# Tuning an antibody Fv against a Nocardiopsis immunity protein

A phenylalanine on a helix, with acidic residues on either side of it in the sequence, is the landmark of this site. The target is a contact-dependent growth inhibition system immunity protein from Nocardiopsis, and the binder is an antibody Fv. All structures and binding outcomes here are computed, not measured.

Target: MSNIEEKYPTIKKLFITYLHQDWTIDGENLPDLFENLKALQGMSADLIQEINSLLSENYSNEDLDYIFFNRWLAGYEPDEDEGETWHDVLRQIRSISESYSQK

Starting Fv: VH: EVQLQESGPGLVKPSQSLSLTCTVTGYSIALNILWNWLRQLPGNKLEWMGYIQNERSILYNPSLKRRISITRDTSKNQFFLQLNSVTTEDTATYYCAREERGLDPRIDYWGQGTSVTVSS VL: DIQMTQTTSSLSASLGDRVTISCRASQDIKDGLNWYQQKPDGTVKLLIYYASNLQSGVPSRFSGSGSGTDYSLTISNLDQDDIATYFCQQAYSRTATFGGGTKLEIK

Backbone model:
């Protein structure tokens, strides 16, 4: 069994520190959060590396939901009405992070 | 001590809307907890209907998604169920319940249940 | 969705007996299995969460076991107060689903 908390500490910090229940205090959406918060911009290289590693595993959406939603108490959630999964959210975060790490 | 109590009409006519209130005492519904509606249909069939955590975090059973609305009023410490376009198949005992979100999700406090009959 | 099956709908036993109620999931639910007791008056109480953890205030003669797709609730030293219907529920998905219930009667 892999321990997600030990393998993905930057993803954990993102969810616990920035994507908590009051995350909208810092922006309207994920791109806005990264634009407004230099700390997130500074995490971008580590986020890319960790997200690539996590997405290469065989985690189900329910596995990620248990960790992000239940254990880390994420306030940000995938848009269920649009069929969005946690994998989709992670891919979006990776895409945003790439725009800040290409320097 | 957390307590939940359902209230609302016990009889609703077909095609109308069913509206129920859950009144919570001993715990603030504004805190980071899932506030659920469930129902028990004939034959002991328990069905989860949906929950609200806050206005940005609401989830519905796909089977009910087009007809259901769950809302809350934190100033009254109440949350609400609305089920539209009811039929006799919506006759059930309705429960409101609190669900822990943390490490081990579980529905740890239940209301007493309220019987609703859909009939002409 | 994840289907939960309790094949025994009714069960009769004597005071002091040990009974086991079974529950099967349509897929691996990774120990995300809760047990509830519904009394004849309709009141519902959580007994066991995450397959084997005893909820606070529940007598230790209740225990849960199992993994993967197969789970069991065991009630030892049956008491008159145990007359109820017992439901399993999966908590692996946020779309909760319940078994059909097992009604326990004391003969």
């Amino acid at each position: 069994m892999s321990n997600i908390e030990e393998k993905y500490p930057t993803i954990k910090k993102l969810f616990i520190t920035y994507l908590h229940q009051d995350w909208t205090i810092d922006g309207e959406n994920l791109p806005d959060l990264f634009e407004n918060l230099k700390a997130l911009q500074g995490m971008s290289a580590d986020l890319i590396q960790e997200i690539n590693s996590l997405l290469s595993e065989n985690y189900s959406n329910e596995d990620l939901d248990y960790i992000f939603f239940n254990r880390w108490l994420a306030g940000y959630e995938p848009d269920e009405d649009e069929g969005e999964t946690w994998h989709d959210v992670l891919r979006q975060i990776r895409s945003i992070s790439e725009s800040y790490s290409q320097k | 001590e957390v307590q939940l109590q359902e209230s609302g009409p016990g009889l609703v006519k077909p095609s109308q809307s069913l509206s129920l209130t859950c009144t919570v005492t001993g715990y603030s519904i504004a805190l980071n907890i899932l506030w659920n509606w469930l129902r028990q249909l004939p034959g002991n069939k328990l069905e989860w209907m949906g929950y609200i955590q806050n206005e940005r975090s609401i989830l519905y059973n796909p089977s009910l998604k087009r007809r259901i609305s769950i809302t809350r009023d934190t100033s009254k410490n109440q949350f609400f169920l609305q089920l539209n376009s009811v039929t006799t198949e919506d006759t059930a005992t309705y429960y409101c319940a609190r669900e822990e979100r943390g490490l081990d999700p579980r529905i740890d406090y239940w209301g007493q249940g309220t019987s609703v009959t859909v009939s002409s | 969705d994840i289907q939960m099956t309790q094949t025994t709908s009714s069960l009769s036993a004597s005071l002091g007996d040990r009974v086991t109620i079974s529950c099967r999931a349509s897929q691996d639910i990774k120990d995300g299995l809760n047990w509830y007791q519904q009394k004849p008056d309709g009141t519902v109480k959580l007994l066991i969460y995450y397959a084997s953890n005893l909820q606070s205030g529940v007598p230790s003669r209740f225990s849960g076991s199992g993994s993967g797709t197969d789970y069991s609730l065991t009630i030892s030293n049956l008491d008159q107060d145990d007359i109820a219907t017992y439901f399993c529920q999966q908590a692996y998905s946020r779309t909760a689903t319940f078994g059909g219930g097992t009604k326990l009667e004391i003969k």

Numbering is sequential along each chain. Initially, heavy Leu34, heavy Arg101 and light Arg94 rest against that phenylalanine, target Phe69.

## Light p.Tyr50Leu

Light Tyr50, in CDR-L2, only grazes target Tyr66. The predicted verdict on this mutant is an impaired binder. Leucine finds no lasting contact, and light Tyr92 loses its hydrogen bond to target Ser60. The old ring may help seat the light chain despite touching so little.

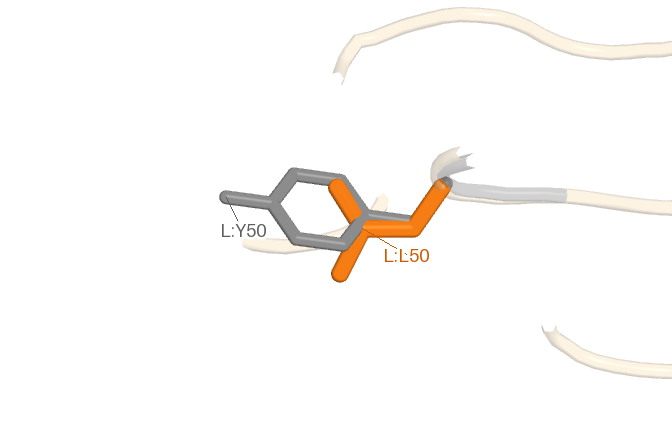
Light p.Tyr50Leu, with the old binder overlaid on the new pose, old side chain gray and new orange; target residues, blue in close-ups, are too distant to draw here. Only one of the repeated predictions is pictured each time, with dashes for its possible hydrogen bonds; some don't hold up in repeat predictions, and the text doesn't count them.

## Heavy p.Gln53Arg + p.Leu59Lys

In CDR-H2, heavy Gln53 has no steady partner, while heavy Leu59 leans on target Glu80. Against the running best, the pair is predicted to be better, and both mutations carry forward.

Arg53 forms a salt bridge with target Glu77 and hydrogen-bonds to the backbone of target Gly75, while Lys59 pairs with Glu80. Matching an acidic loop with positive charges probably explains the gain, though neither mutation can be credited alone.

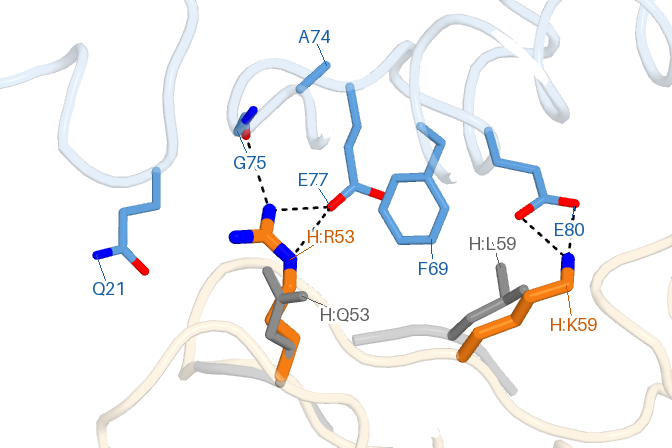
Heavy p.Gln53Arg + p.Leu59Lys, with target Gly75, Glu77 and Glu80 among the residues drawn.

## Heavy p.Asp104Ser

Heavy Asp104, in CDR-H3, hydrogen-bonds to target Tyr66. The computed result for serine is tighter binding, making this the running best. Ser104 merely brushes Tyr66, so contacts don't explain the gain. Removing a negative charge near an acidic surface may be worth more than the lost bond.

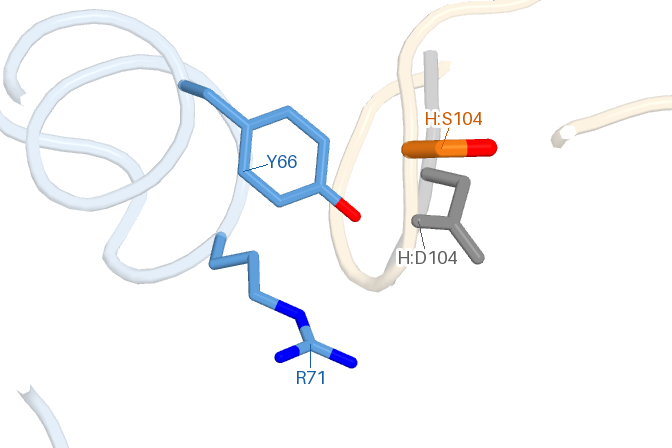
Heavy p.Asp104Ser with target Tyr66 and Arg71.

## Light p.Arg94Lys

Light Arg94, in CDR-L3, forms salt bridges with target Asp65 and Glu77 and lies against target Phe69. Versus the running best, the lysine mutant is predicted to bind far worse.

Lysine keeps all three partners and adds a bridge to target Glu80, so the contacts alone don't account for this. Perhaps arginine's flat guanidinium group fits between the ring and the carboxylates in a way an amine cannot.

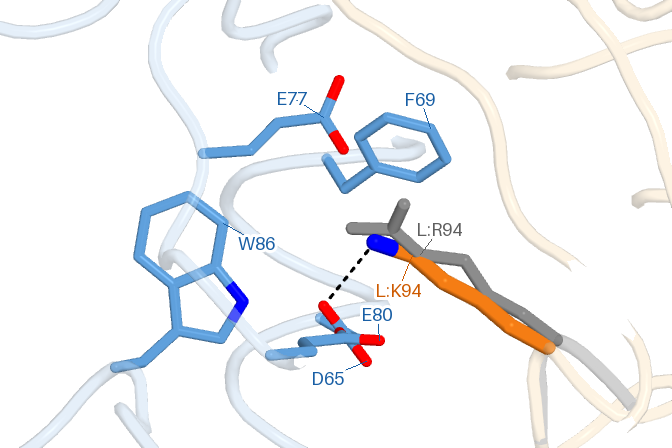
Light p.Arg94Lys among target Asp65, Phe69, Glu77, Glu80 and Trp86.

## Heavy p.Leu103Asp

Heavy Leu103, in CDR-H3, hydrogen-bonds through its backbone to target Arg71. The modelled verdict is a roughly equivalent binder, so leucine stays. Asp103 keeps that bond and adds another from its backbone to target Tyr66. The main chain seems to do the work here.

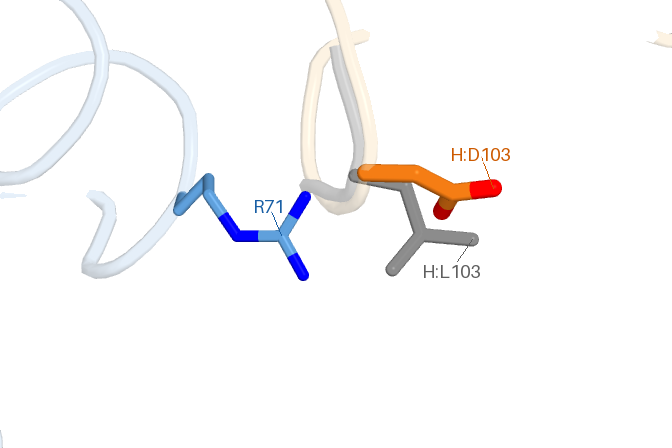
Heavy p.Leu103Asp beside target Arg71.

## Heavy p.Arg53Ser + light p.Tyr92Phe

Heavy Arg53 holds target Gly75 and Glu77. Light Tyr92, in CDR-L3, hydrogen-bonds to target Ser60 and Asp63 and rests on target Glu62. Compared with the running best, the prediction comes out far worse.

Neither replacement keeps a steady contact, and the pose shifts. Serine lacks arginine's reach and charge, and phenylalanine lacks tyrosine's hydroxyl. Either loss could be responsible, or both.

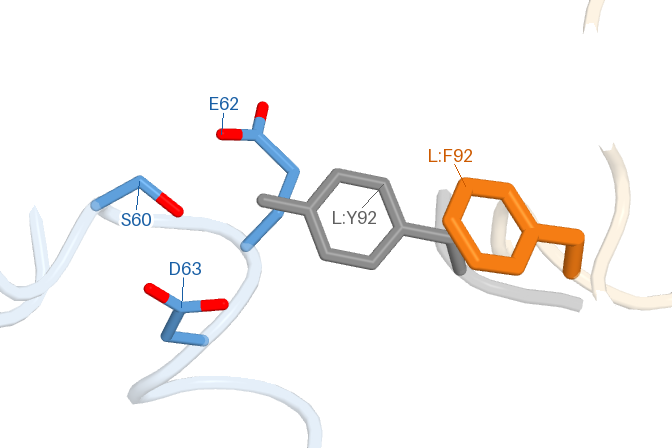
Light p.Tyr92Phe with target Ser60, Glu62 and Asp63.

## Heavy p.Leu103Met

Heavy Leu103 again starts with its backbone bond to target Arg71. Computed binding for methionine is essentially unaltered, and the running best stands. Met103 makes the same bond and nothing more, which suggests there is no pocket here to reward a longer hydrophobic side chain.

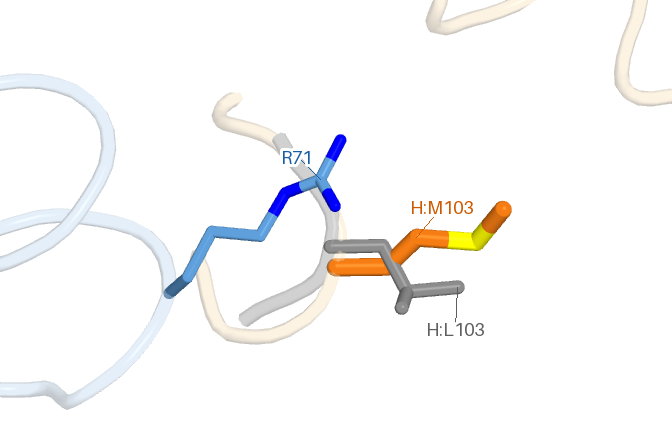
Heavy p.Leu103Met beside target Arg71.

## Heavy p.Gly102Arg

Heavy Gly102, in CDR-H3, shares a backbone-to-backbone hydrogen bond with target Asn70. Versus the running best, the arginine mutant is expected to bind worse.

Arg102 reaches target Gln21 and forms a salt bridge with target Asp22, but the pose moves and heavy Leu34 comes off target Phe69. Glycine probably allows a close approach that a new ion pair cannot make up for.

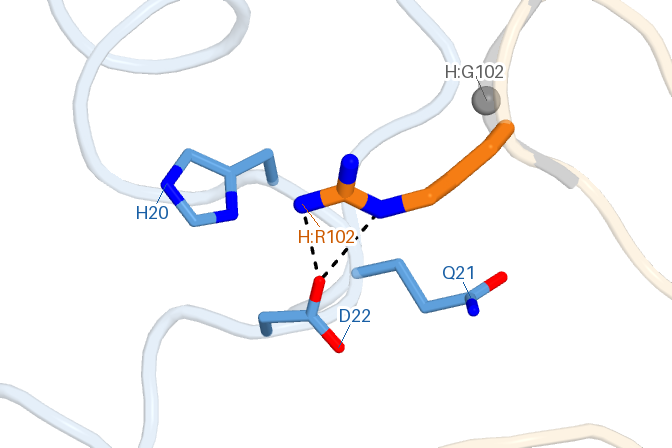
Heavy p.Gly102Arg near target His20, Gln21 and Asp22, with the old binder overlaid on the new pose.

## Heavy p.Arg101Gln

Heavy Arg101, in CDR-H3, hydrogen-bonds to the backbone of target Phe69 and lies along target Phe69, Asn70 and Leu73. The predicted verdict is an impaired binder. Gln101 keeps the bond and most of the packing but lets go of Asn70. Its shorter reach, its missing charge or both may be the cost.

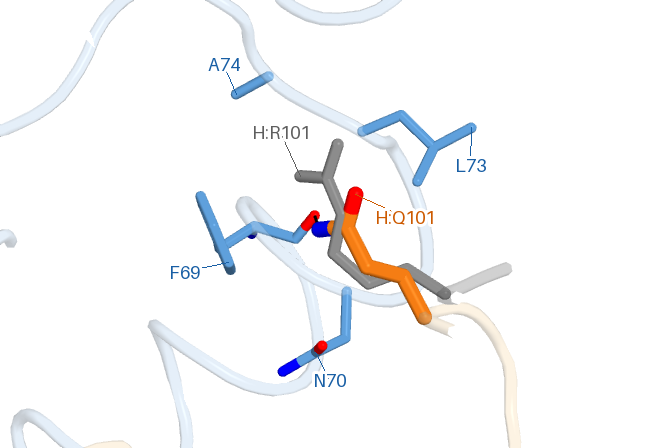
Heavy p.Arg101Gln with target Phe69, Asn70, Leu73 and Ala74.

## Heavy p.Arg101Asn

The same heavy Arg101, stretched over target Phe69, Asn70 and Leu73, now becomes asparagine. Against the running best, this is modelled as worse. Asn101 makes only a backbone hydrogen bond to Asn70, and heavy Gly102 loses its own bond to that residue. Asparagine looks too short to cover the patch.

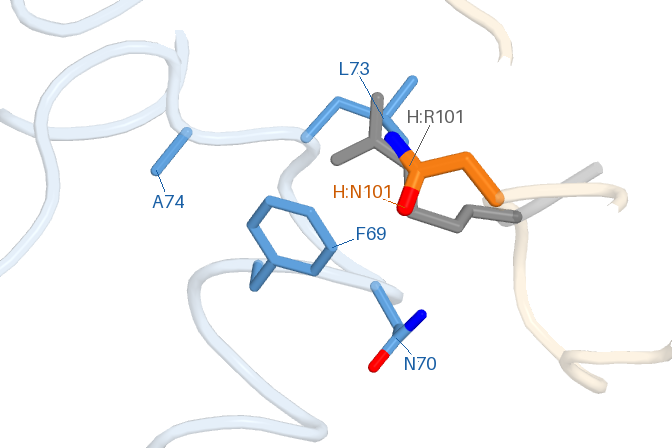
Heavy p.Arg101Asn with target Phe69, Asn70, Leu73 and Ala74.

## Heavy p.Pro105Leu

Heavy Pro105, in CDR-H3, sits against target Tyr66 and Asn70. The computation gives tighter binding for leucine, which joins the running best.

Leu105 itself packs only against Asn70, but other residues gain hydrogen bonds: heavy Arg101 to the backbone of target Ala74, the heavy Gly102 backbone to Asn70, and light Tyr50 to Tyr66. Leucine's shape may let the loop and its surroundings settle more snugly.

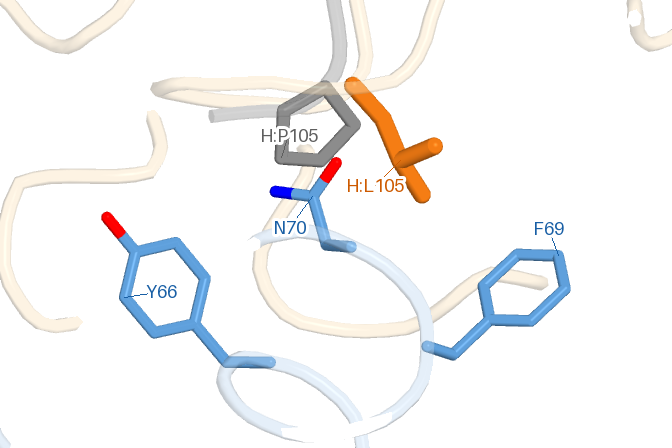
Heavy p.Pro105Leu with target Tyr66, Phe69 and Asn70.

## Heavy p.Ser104Asp

Heavy Ser104 lightly touches target Tyr66 and Asn70, and this mutation restores the original aspartate. Versus the running best, it is predicted to bind far worse. Asp104 makes the same faint contacts, while light Tyr50 loses its bond to Tyr66. Both directions of this swap suggest that negative charge is unwelcome at this position.

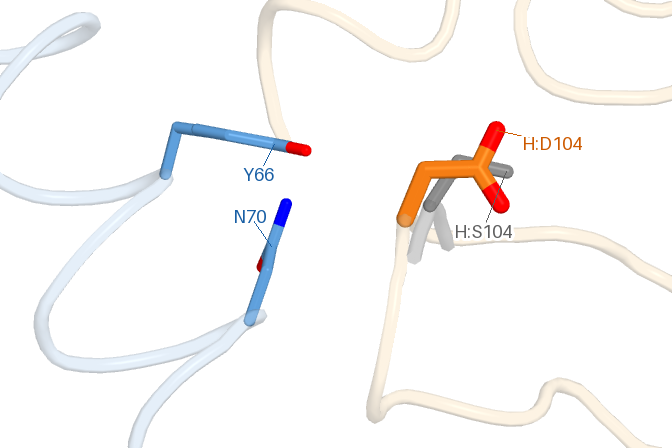
Heavy p.Ser104Asp beside target Tyr66 and Asn70.

## Heavy p.Leu103Gly

In the running best, the backbone of heavy Leu103 now hydrogen-bonds to target Tyr66. The modelled verdict on glycine is an impaired binder.

Gly103 only skims target Phe69, Asn70 and Leu73, and heavy Arg101 loses its bond to the Phe69 backbone. Since aspartate and methionine are tolerated in the earlier background, glycine's extra flexibility is the likely problem.

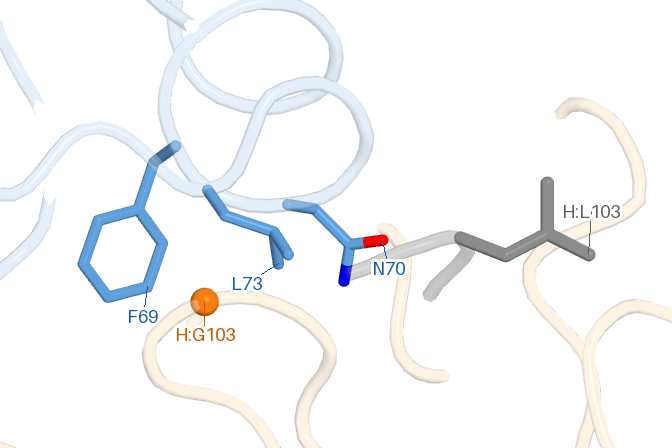
Heavy p.Leu103Gly near target Phe69, Asn70 and Leu73, with the old binder overlaid on the new pose.

## Heavy p.Arg101Trp

Heavy Arg101 now bonds to the backbones of target Phe69 and Ala74, as well as covering target Phe69, Asn70 and Leu73. Set against the running best, tryptophan is predicted to be far worse.

Trp101 presses on target Gln21, Phe69 and Leu73 but makes neither hydrogen bond, and heavy Gly102 loses its bonds to Asn70. Bulk apparently cannot replace a long, flexible, charged hydrogen-bond donor.

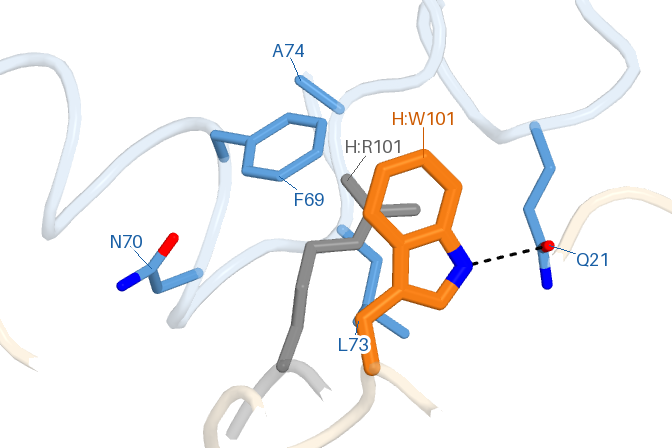
Heavy p.Arg101Trp among target Gln21, Phe69, Asn70, Leu73 and Ala74.

## Heavy p.Leu105Val

Heavy Leu105 rests on target Asn70. Computed binding for valine is much weaker. Val105 still touches Asn70, but the hydrogen bonds that heavy Arg101, heavy Gly102 and light Tyr50 gain with leucine disappear. Simply removing proline therefore seems insufficient, and valine's branching next to the backbone may hold the loop differently.

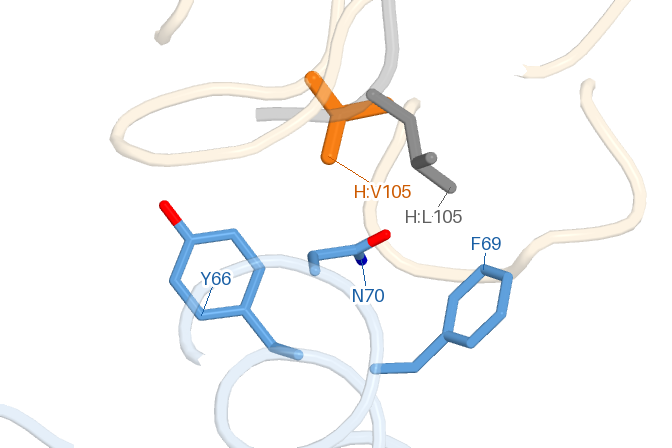
Heavy p.Leu105Val with target Tyr66, Phe69 and Asn70.

## What this target wants from a binder

The overall best design carries heavy p.Gln53Arg + p.Leu59Lys + p.Asp104Ser + p.Pro105Leu. It is predicted to bind far better than the start, with a confidently modelled interface.

Final Fv: VH: EVQLQESGPGLVKPSQSLSLTCTVTGYSIALNILWNWLRQLPGNKLEWMGYIRNERSIKYNPSLKRRISITRDTSKNQFFLQLNSVTTEDTATYYCAREERGLSLRIDYWGQGTSVTVSS VL: DIQMTQTTSSLSASLGDRVTISCRASQDIKDGLNWYQQKPDGTVKLLIYYASNLQSGVPSRFSGSGSGTDYSLTISNLDQDDIATYFCQQAYSRTATFGGGTKLEIK

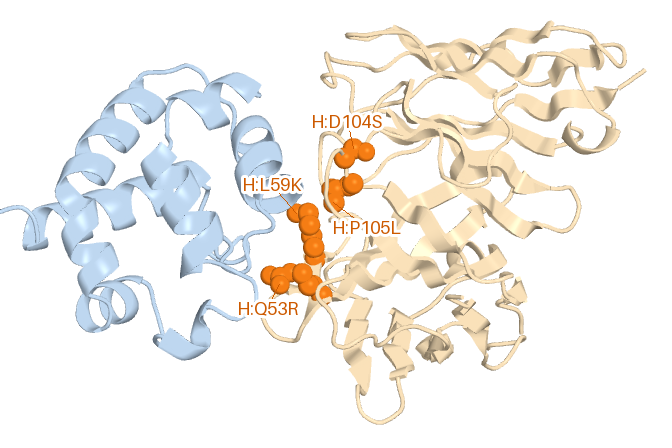
The whole final complex, target pale blue and binder pale orange, with side chains that differ from the start as orange spheres.

The predictions favor arginine at heavy 101 and light 94, both lying against target Phe69 alongside heavy Leu34. They also favor positive charge facing the acidic loop, where heavy Arg53, Lys59 and Lys65 meet target Glu77, Glu80 and Asp81 respectively. Tyrosine suits light 50, facing target Tyr66, and probably light 92, although that position is only changed as part of a pair.

In CDR-H3, the preferred pattern is glycine at heavy 102 for backbone bonding to target Asn70, serine at 104 and leucine at 105. Heavy 103 accepts leucine, methionine or aspartate.

The predictions argue against lysine at light 94 and leucine at light 50. On the heavy chain, they disfavor amides or tryptophan at 101, arginine at 102, glycine at 103, aspartate at 104 and valine at 105.